Interviewer: Our target is an integration host factor-like helix-two turn-helix domain-containing protein from Microbacteriaceae: MKPPEVDRIAGSRAAVAARRARAEVKRQVASGDRTASEVLDAATAENPAEATLRVSELIASIPWLGPTRTARIMTDLGIAQSKRVGGLGVHQKERLRAFLVERQQLVDRHRAGERATVNAGGGGDHDGSDGSGRSADGDQPASGE

The starting design is a 68-residue minibinder: QDFFDYLMDEYIQYVAAQGDPELFNKAMALVSEYDEKLAKIPEDDYEAIEALYEEYAAKMDELIAEHQ

Folding the sequences together gives this model.
């Protein structure tokens, strides 16, 4: 494979593939197919999509975290808004991991509660739909209460 | 900007394919450095932006050449 300098055409196949791969990673986090912590740990030389993904995009893929909350979280964690997952320093990575673990526990607990409500005879269209969280999706696995 | 992302993606795809974690880590450090430099340049300062990504490309080419 030649160095990229030879192929400096805007919209190159490598760039399109990279954007598509990052979009798939975000979709997997949003759907619950992967946790954000799993993506953080996968951001190595073998996984350039995970490594080049912006931290803000990773956080914003987690349920109930929109752009405004994400920007605040980045500031609180001491992570520049432009930072990519593969560029995190050791201390930034540990702070982010701690946040992601705690957040995942909240998501898991909420999903277990909604699953139990659905199974226990409440088929209601109860809370969790806006502002405070996602709507119930009924068949998501969860570990929370 | 989008063009910096296109150039980064081309370099990172090439570097990742080399199978050298140390080279990859160095390339990601360069990306981080230039992400921060770009953030400080006004979006309408076209000359400064072009100079920046020429510098970035030169640094990446140098890094890759040292690997070989």
């Amino acid at each position: 494979m030649k160095p990229p300098e030879v192929d400096r055409i805007a919209g190159s196949r490598a760039a399109v593939a990279a954007r598509r791969a990052r979009a798939e990673v975000k979709r997997q986090v949003a759907s619950g197919d992967r946790t954000a912590s799993e993506v953080l740990d996968a951001a190595t030389a073998e996984n350039p999509a995970e490594a080049t993904l912006r931290v803000s995009e990773l956080i914003a893929s987690i349920p109930w975290l929109g752009p405004t909350r994400t920007a605040r979280i980045m500031t609180d964690l001491g992570i520049a808004q432009s930072k990519r997952v593969g560029g995190l320093g050791v201390h930034q990575k540990e702070r982010l991991r701690a946040f992601l673990v705690e957040r995942q526990q909240l998501v898991d607990r909420h999903r277990a509660g909604e699953r139990a409500t659905v199974n226990a005879g409440g088929g209601g269209d109860h809370d969790g739909s806006d502002g405070s969280g996602r709507s119930a999706d009924g068949d998501q696995p969860a570990s929370g209460e | 900007q989008d063009f910096f992302d296109y150039l980064m993606d081309e370099y990172i795809q090439y570097v990742a394919a080399q199978g050298d974690p140390e080279l990859f880590n160095k390339a990601m450090a360069l990306v981080s450095e230039y992400d921060e430099k770009l953030a400080k340049i006004p979006e309408d300062d076209y000359e400064a932006i072009e100079a920046l990504y020429e510098e970035y490309a030169a640094k990446m080419d140098e890094l890759i050449a040292e690997h070989q």

How does it sit?

Designer: The binder's first helix lays Y6, D9 and I12 against target A15, A18 and T52, while its second sets F24 against target T44, A45 and A51. Binder D5 and D35 form salt bridges with target R54 and R84, and D9 with target R22. All structures and binding changes here are computed, not measured.

Interviewer: Does F4→M weaken the interaction?

Designer: Yes, the predicted interaction is far weaker. F4, in the binder's first helix, has no steady target contact, yet the variant has no reliable placement. The contacts don't explain it.

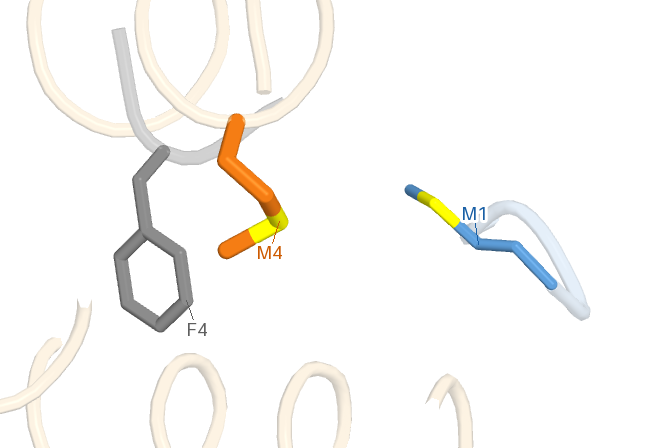
F4→M near target M1, with the old side chain gray, the new one orange and target residues blue. These views use one predicted model apiece and draw its polar contacts as dashes; the discussion ignores those that don't recur across predictions.

Interviewer: Does D2→H/F24→E/D35→N/D61→Y compromise recognition?

Designer: Yes, predicted recognition suffers severely, with no convincing bound arrangement. The swaps put a charge into F24's largely nonpolar site and neutralize D35, which pairs with target arginines. Either could hurt, but neither is isolated.

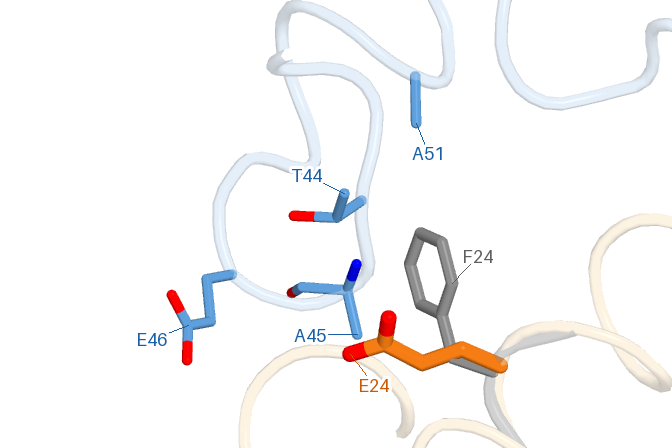
F24→E overlaid on the earlier pose, beside target T44, A45, E46 and A51.

Interviewer: Does F3→K improve binding?

Designer: Yes, predicted binding improves, and this becomes the parent, the design the next swaps build on. Neither side chain steadily touches the target. Lysine may suit an exposed spot on the first helix, but that is inference.

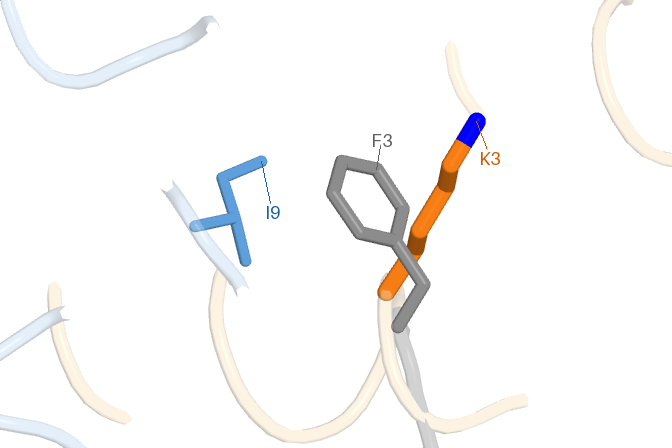
F3→K near target I9.

Interviewer: Would replacing the parent with Y6→I/F24→W/D35→E/E36→D improve our hit?

Designer: No, it's a predicted setback. Binder W24 and E35 keep their predecessors' partners, but I6 loses tyrosine's hydrogen bond to target R19 and most of its packing. The shorter D36 loses a hydrogen bond to target S82. The blame could be shared.

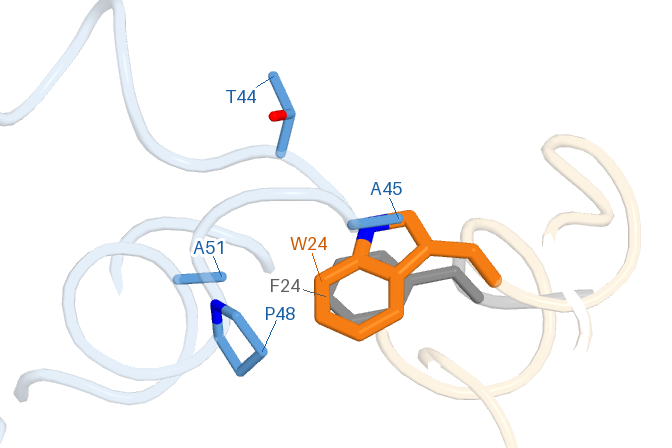
F24→W beside target T44, A45, P48 and A51.

Interviewer: What happens to binding with D9→S?

Designer: It gets much weaker in the prediction. Serine still touches target A15 but loses A18 and the R22 salt bridge. Binder D5 picks up that arginine, apparently without compensating, which suggests the acid's location matters.

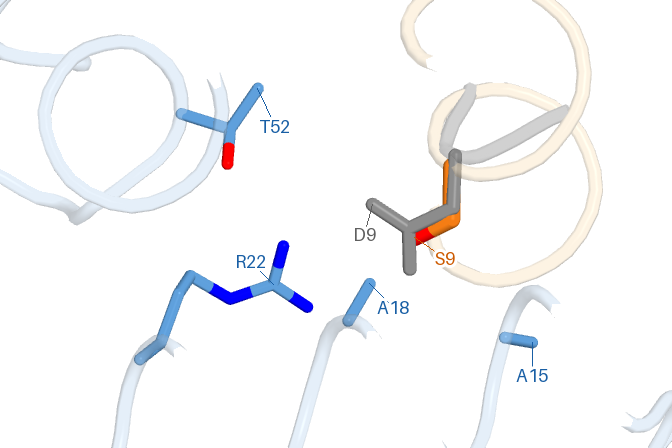
D9→S among target A15, A18, R22 and T52.

Interviewer: Does F24→D weaken the interaction?

Designer: Yes, the modelled interaction weakens drastically, and the binder finds no dependable position. A small acid replaces the ring resting on target T44, A45 and A51. That probably sacrifices packing and demands burying a charge.

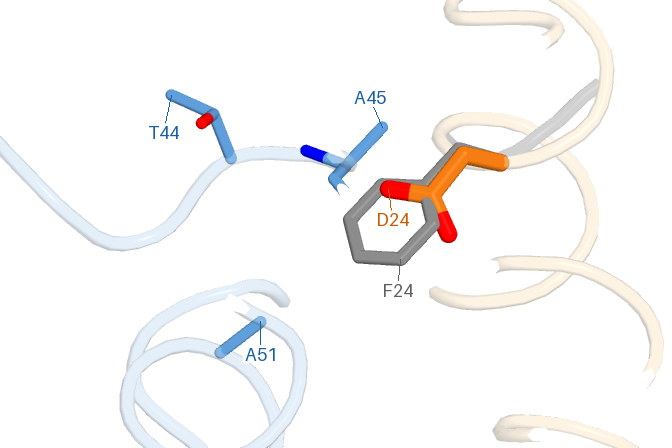
F24→D overlaid on the earlier pose, beside target T44, A45 and A51.

Interviewer: Does E36→P compromise recognition?

Designer: Yes, predicted recognition declines. The hydrogen bond to target S82 goes, as does the one between binder Y6 and target R19. Proline may also strain the binder's second helix.

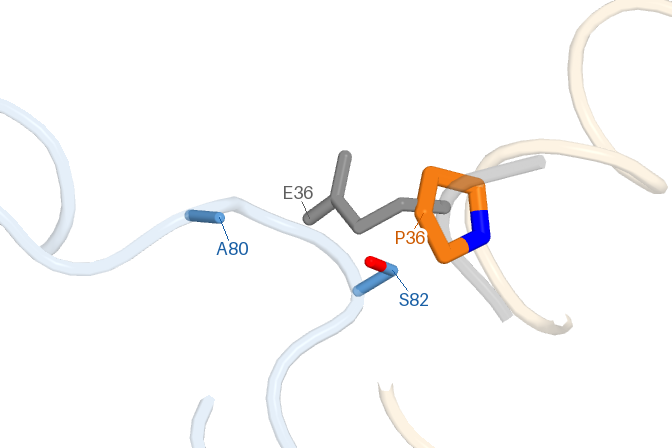
E36→P near target A80 and S82.

Interviewer: Does Q1→N/E10→I/D61→N improve binding?

Designer: Yes, computed binding improves, making this the parent. Binder I10 rests against target G11, where glutamate had no steady contact, although binder Y6 lets go of target R19. The other swapped positions stay disengaged. Glycine leaves room for a hydrophobic neighbor, so isoleucine plausibly helps, but this step doesn't isolate it.

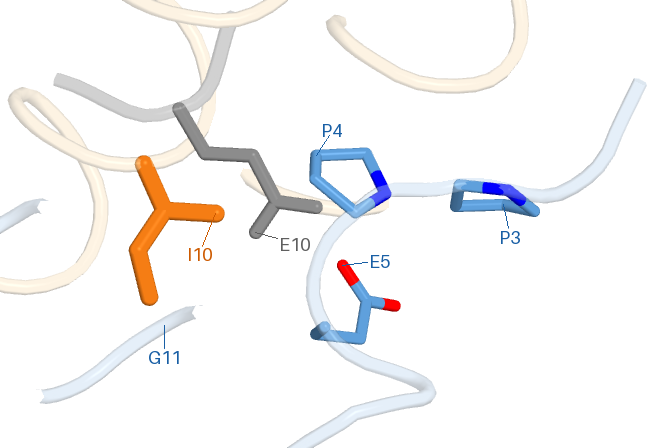
E10→I with target P3, P4, E5 and G11.

Interviewer: Would moving to A58→E improve our hit?

Designer: No, it's predicted to be a lateral change, so the parent stays. Neither residue engages the target from this spot on the third helix.

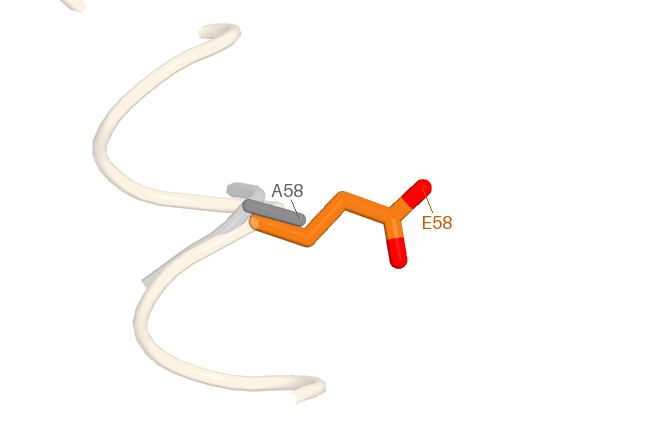
A58→E, with no target residue close enough to draw.

Interviewer: What happens if we go with D5→S/D9→E/I10→V/N61→Y?

Designer: Predicted binding falls sharply. Binder E9 preserves aspartate's contacts, V10 adds target V6, and Y61 reaches target P4. However, S5 cannot form salt bridges with target R54 and R84, and binder M8 leaves target T52. The missing charge is the likeliest cause.

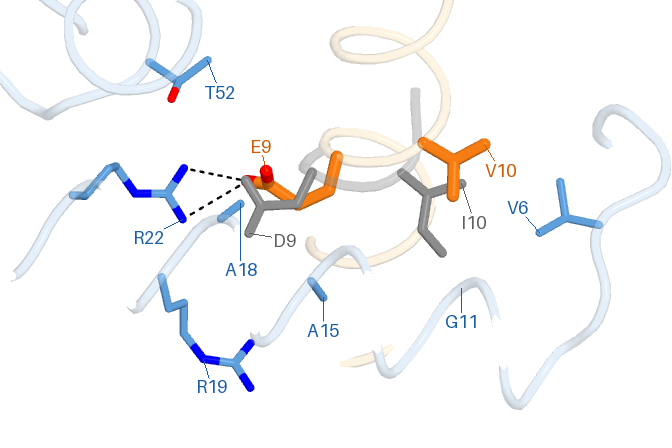
D9→E/I10→V with target V6, G11, A15, A18 and R22.

Interviewer: Does Y6→R/D9→F/Q13→G/E36→L weaken the interaction?

Designer: Yes, it is predicted to weaken greatly. Binder R6 brings a positive charge near target R8, F9 packs against target R22 without the salt bridge, and D5 loses target R54. Glycine may also loosen the binder's first helix, so several liabilities arrive together.

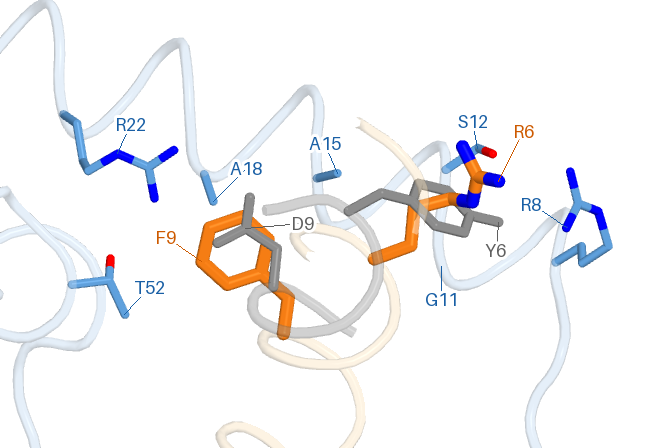
Y6→R/D9→F with target R8, G11, S12, A18, R22 and T52.

Interviewer: Does Y6→F/M8→L/D9→G/F24→Q compromise recognition?

Designer: Yes, modelled recognition is badly compromised, with no trustworthy placement. The binder gives up both the acid facing target R22 and the ring against target A45 and A51. Single swaps at both positions were already costly, making these the main suspects.

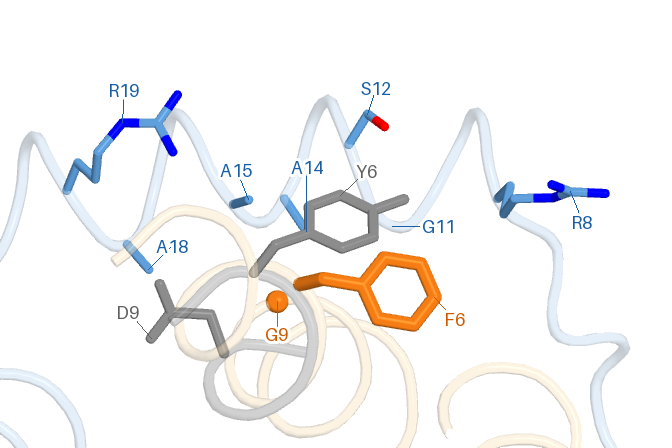
Y6→F/D9→G near target G11, S12, A15, A18 and R19.

Interviewer: Does Y11→L/F24→M/E36→Y/N61→S improve binding?

Designer: No, expected binding is much worse. Binder F24 covers target T44, A45, P48 and A51, whereas methionine keeps only A45. The other swaps change little contact, suggesting that this patch needs a broad ring as well as hydrophobicity.

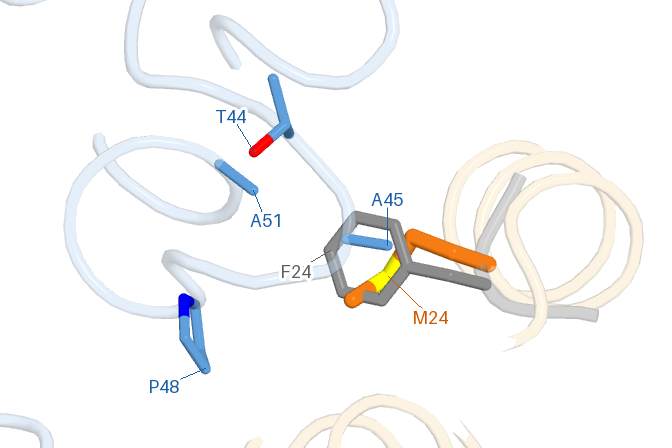
F24→M beside target T44, A45, P48 and A51.

Interviewer: Would adopting F4→M/D20→N/Y56→F/H67→Y improve our hit?

Designer: Yes, it's a predicted improvement and the new parent. None of the new residues steadily contacts the target. Elsewhere, binder Q13 gains packing on target A18 and E36 a salt bridge with target K83, while binder M8 loses its packing. No single swap earns the credit. F4→M was harmful alone, so its effect seems to depend on context.

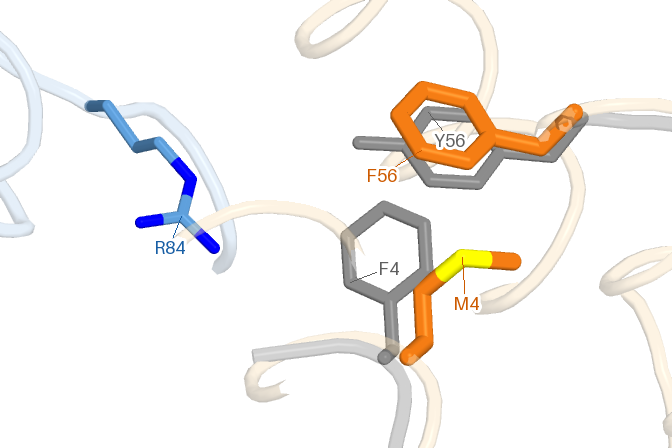
F4→M/Y56→F with target R84.

Interviewer: What happens with M8→F/A16→N/P21→Y/Q68→K?

Designer: Computed binding gets much weaker. Yet binder F8 packs more closely on target R84, N16 keeps target P48, and Y21 gains a hydrogen bond to target E46. The contacts don't account for the loss, though asparagine is a poorer helix former than alanine.

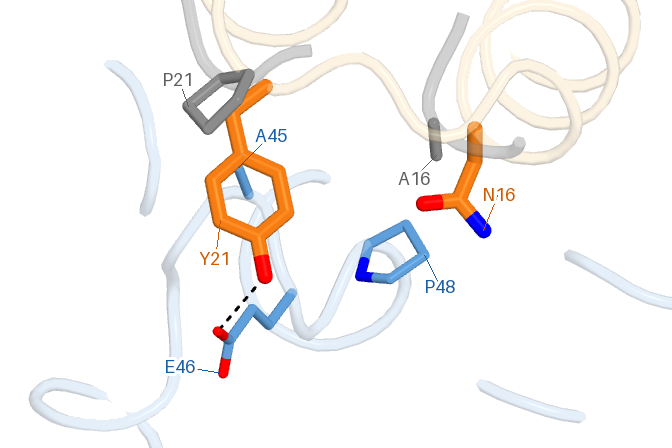
A16→N/P21→Y beside target A45, E46 and P48.

Interviewer: Does I10→A/Q13→D/M60→F weaken the interaction?

Designer: Yes, the predicted interaction weakens. Binder D13 gains a salt bridge with target R22, but the alanine loses isoleucine's hold on target P4 and G11. The binder shifts, and its D5 parts from target R84. The new bridge apparently doesn't repay those losses.

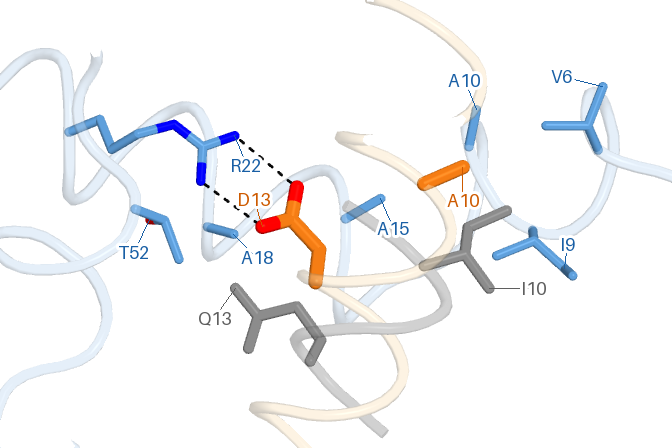
I10→A/Q13→D near target A10, A15, A18 and R22.

Interviewer: Does Y6→T compromise recognition?

Designer: No, predicted recognition is essentially unaffected, and the parent stays. Threonine trades tyrosine's packing on target S12 and A15 for a hydrogen bond to target R19, seemingly an even exchange.

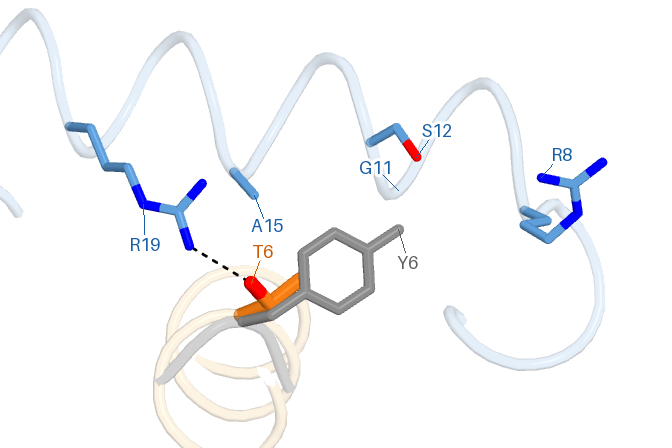
Y6→T with target S12, A15 and R19.

Interviewer: Does Y11→F/I12→V/Q13→D/A16→F improve binding?

Designer: No, modelled binding is far worse. Binder F16 reaches beyond target P48 to nearby alanines, and D13 pairs with target R19 and R22. But the binder moves, its D5 loses target R84, and its Y6 leaves target S12 and A15. The added bulk and charge may disturb the original fit.

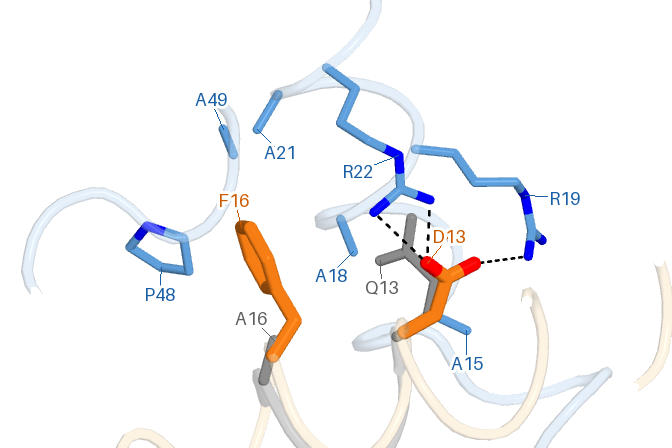
Q13→D/A16→F near target A18, R19, R22 and P48, with the old binder overlaid on the new pose.

Interviewer: Would trading the parent for I10→E/Q13→D/Q18→N/N61→L improve our hit?

Designer: No, the prediction is a setback. Binder E10 replaces isoleucine's packing with a hydrogen bond to the backbone of target G11. In a shifted pose, binder D13 takes target R22, while D9 takes target R54 and R84 from D5. Every variant with Q13→D shifts, suggesting that the extra acid competes for arginines, though it never appears alone.

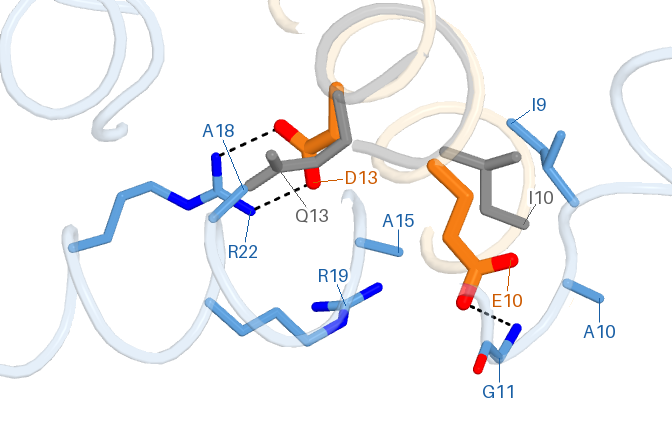
I10→E/Q13→D near target G11, A18 and R22, with the old binder overlaid on the new pose.

Interviewer: Which design comes out best overall?

Designer: The one carrying Q1→N/F3→K/F4→M/E10→I/D20→N/Y56→F/D61→N/H67→Y. It is predicted to bind far better than the start, with a confidently modelled interface: NDKMDYLMDIYIQYVAAQGNPELFNKAMALVSEYDEKLAKIPEDDYEAIEALYEEFAAKMNELIAEYQ

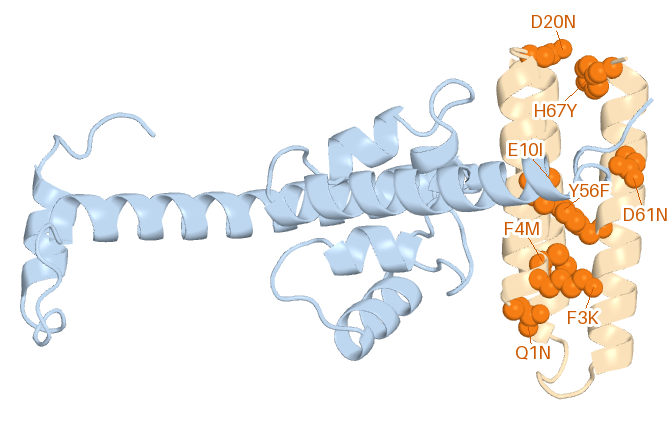
The final complex, with the target pale blue, the binder pale orange and side chains that differ from the start as orange spheres.

Interviewer: What does this target want from a binder?

Designer: The predictions favor well-placed acids: binder D5 and D35 facing target R54 and R84, D9 facing target R22, and E36 near target K83. They also favor phenylalanine at binder position 24, over target T44, A45, P48 and A51. Single swaps support D9 and F24 most strongly.

Around those anchors, the favored design uses nonpolar packing: binder I10, Y11 and Y14 on target P4, I12 and M28 on target T52, and a small A16 on target P48. Binder position 6 accepts tyrosine or threonine.

The predictions argue against neutralizing the binder's anchoring acids, putting an acid at 24 or proline at 36, and, less certainly, adding an acid at 13. They don't reliably reward extra contacts, especially when those displace the existing salt bridges.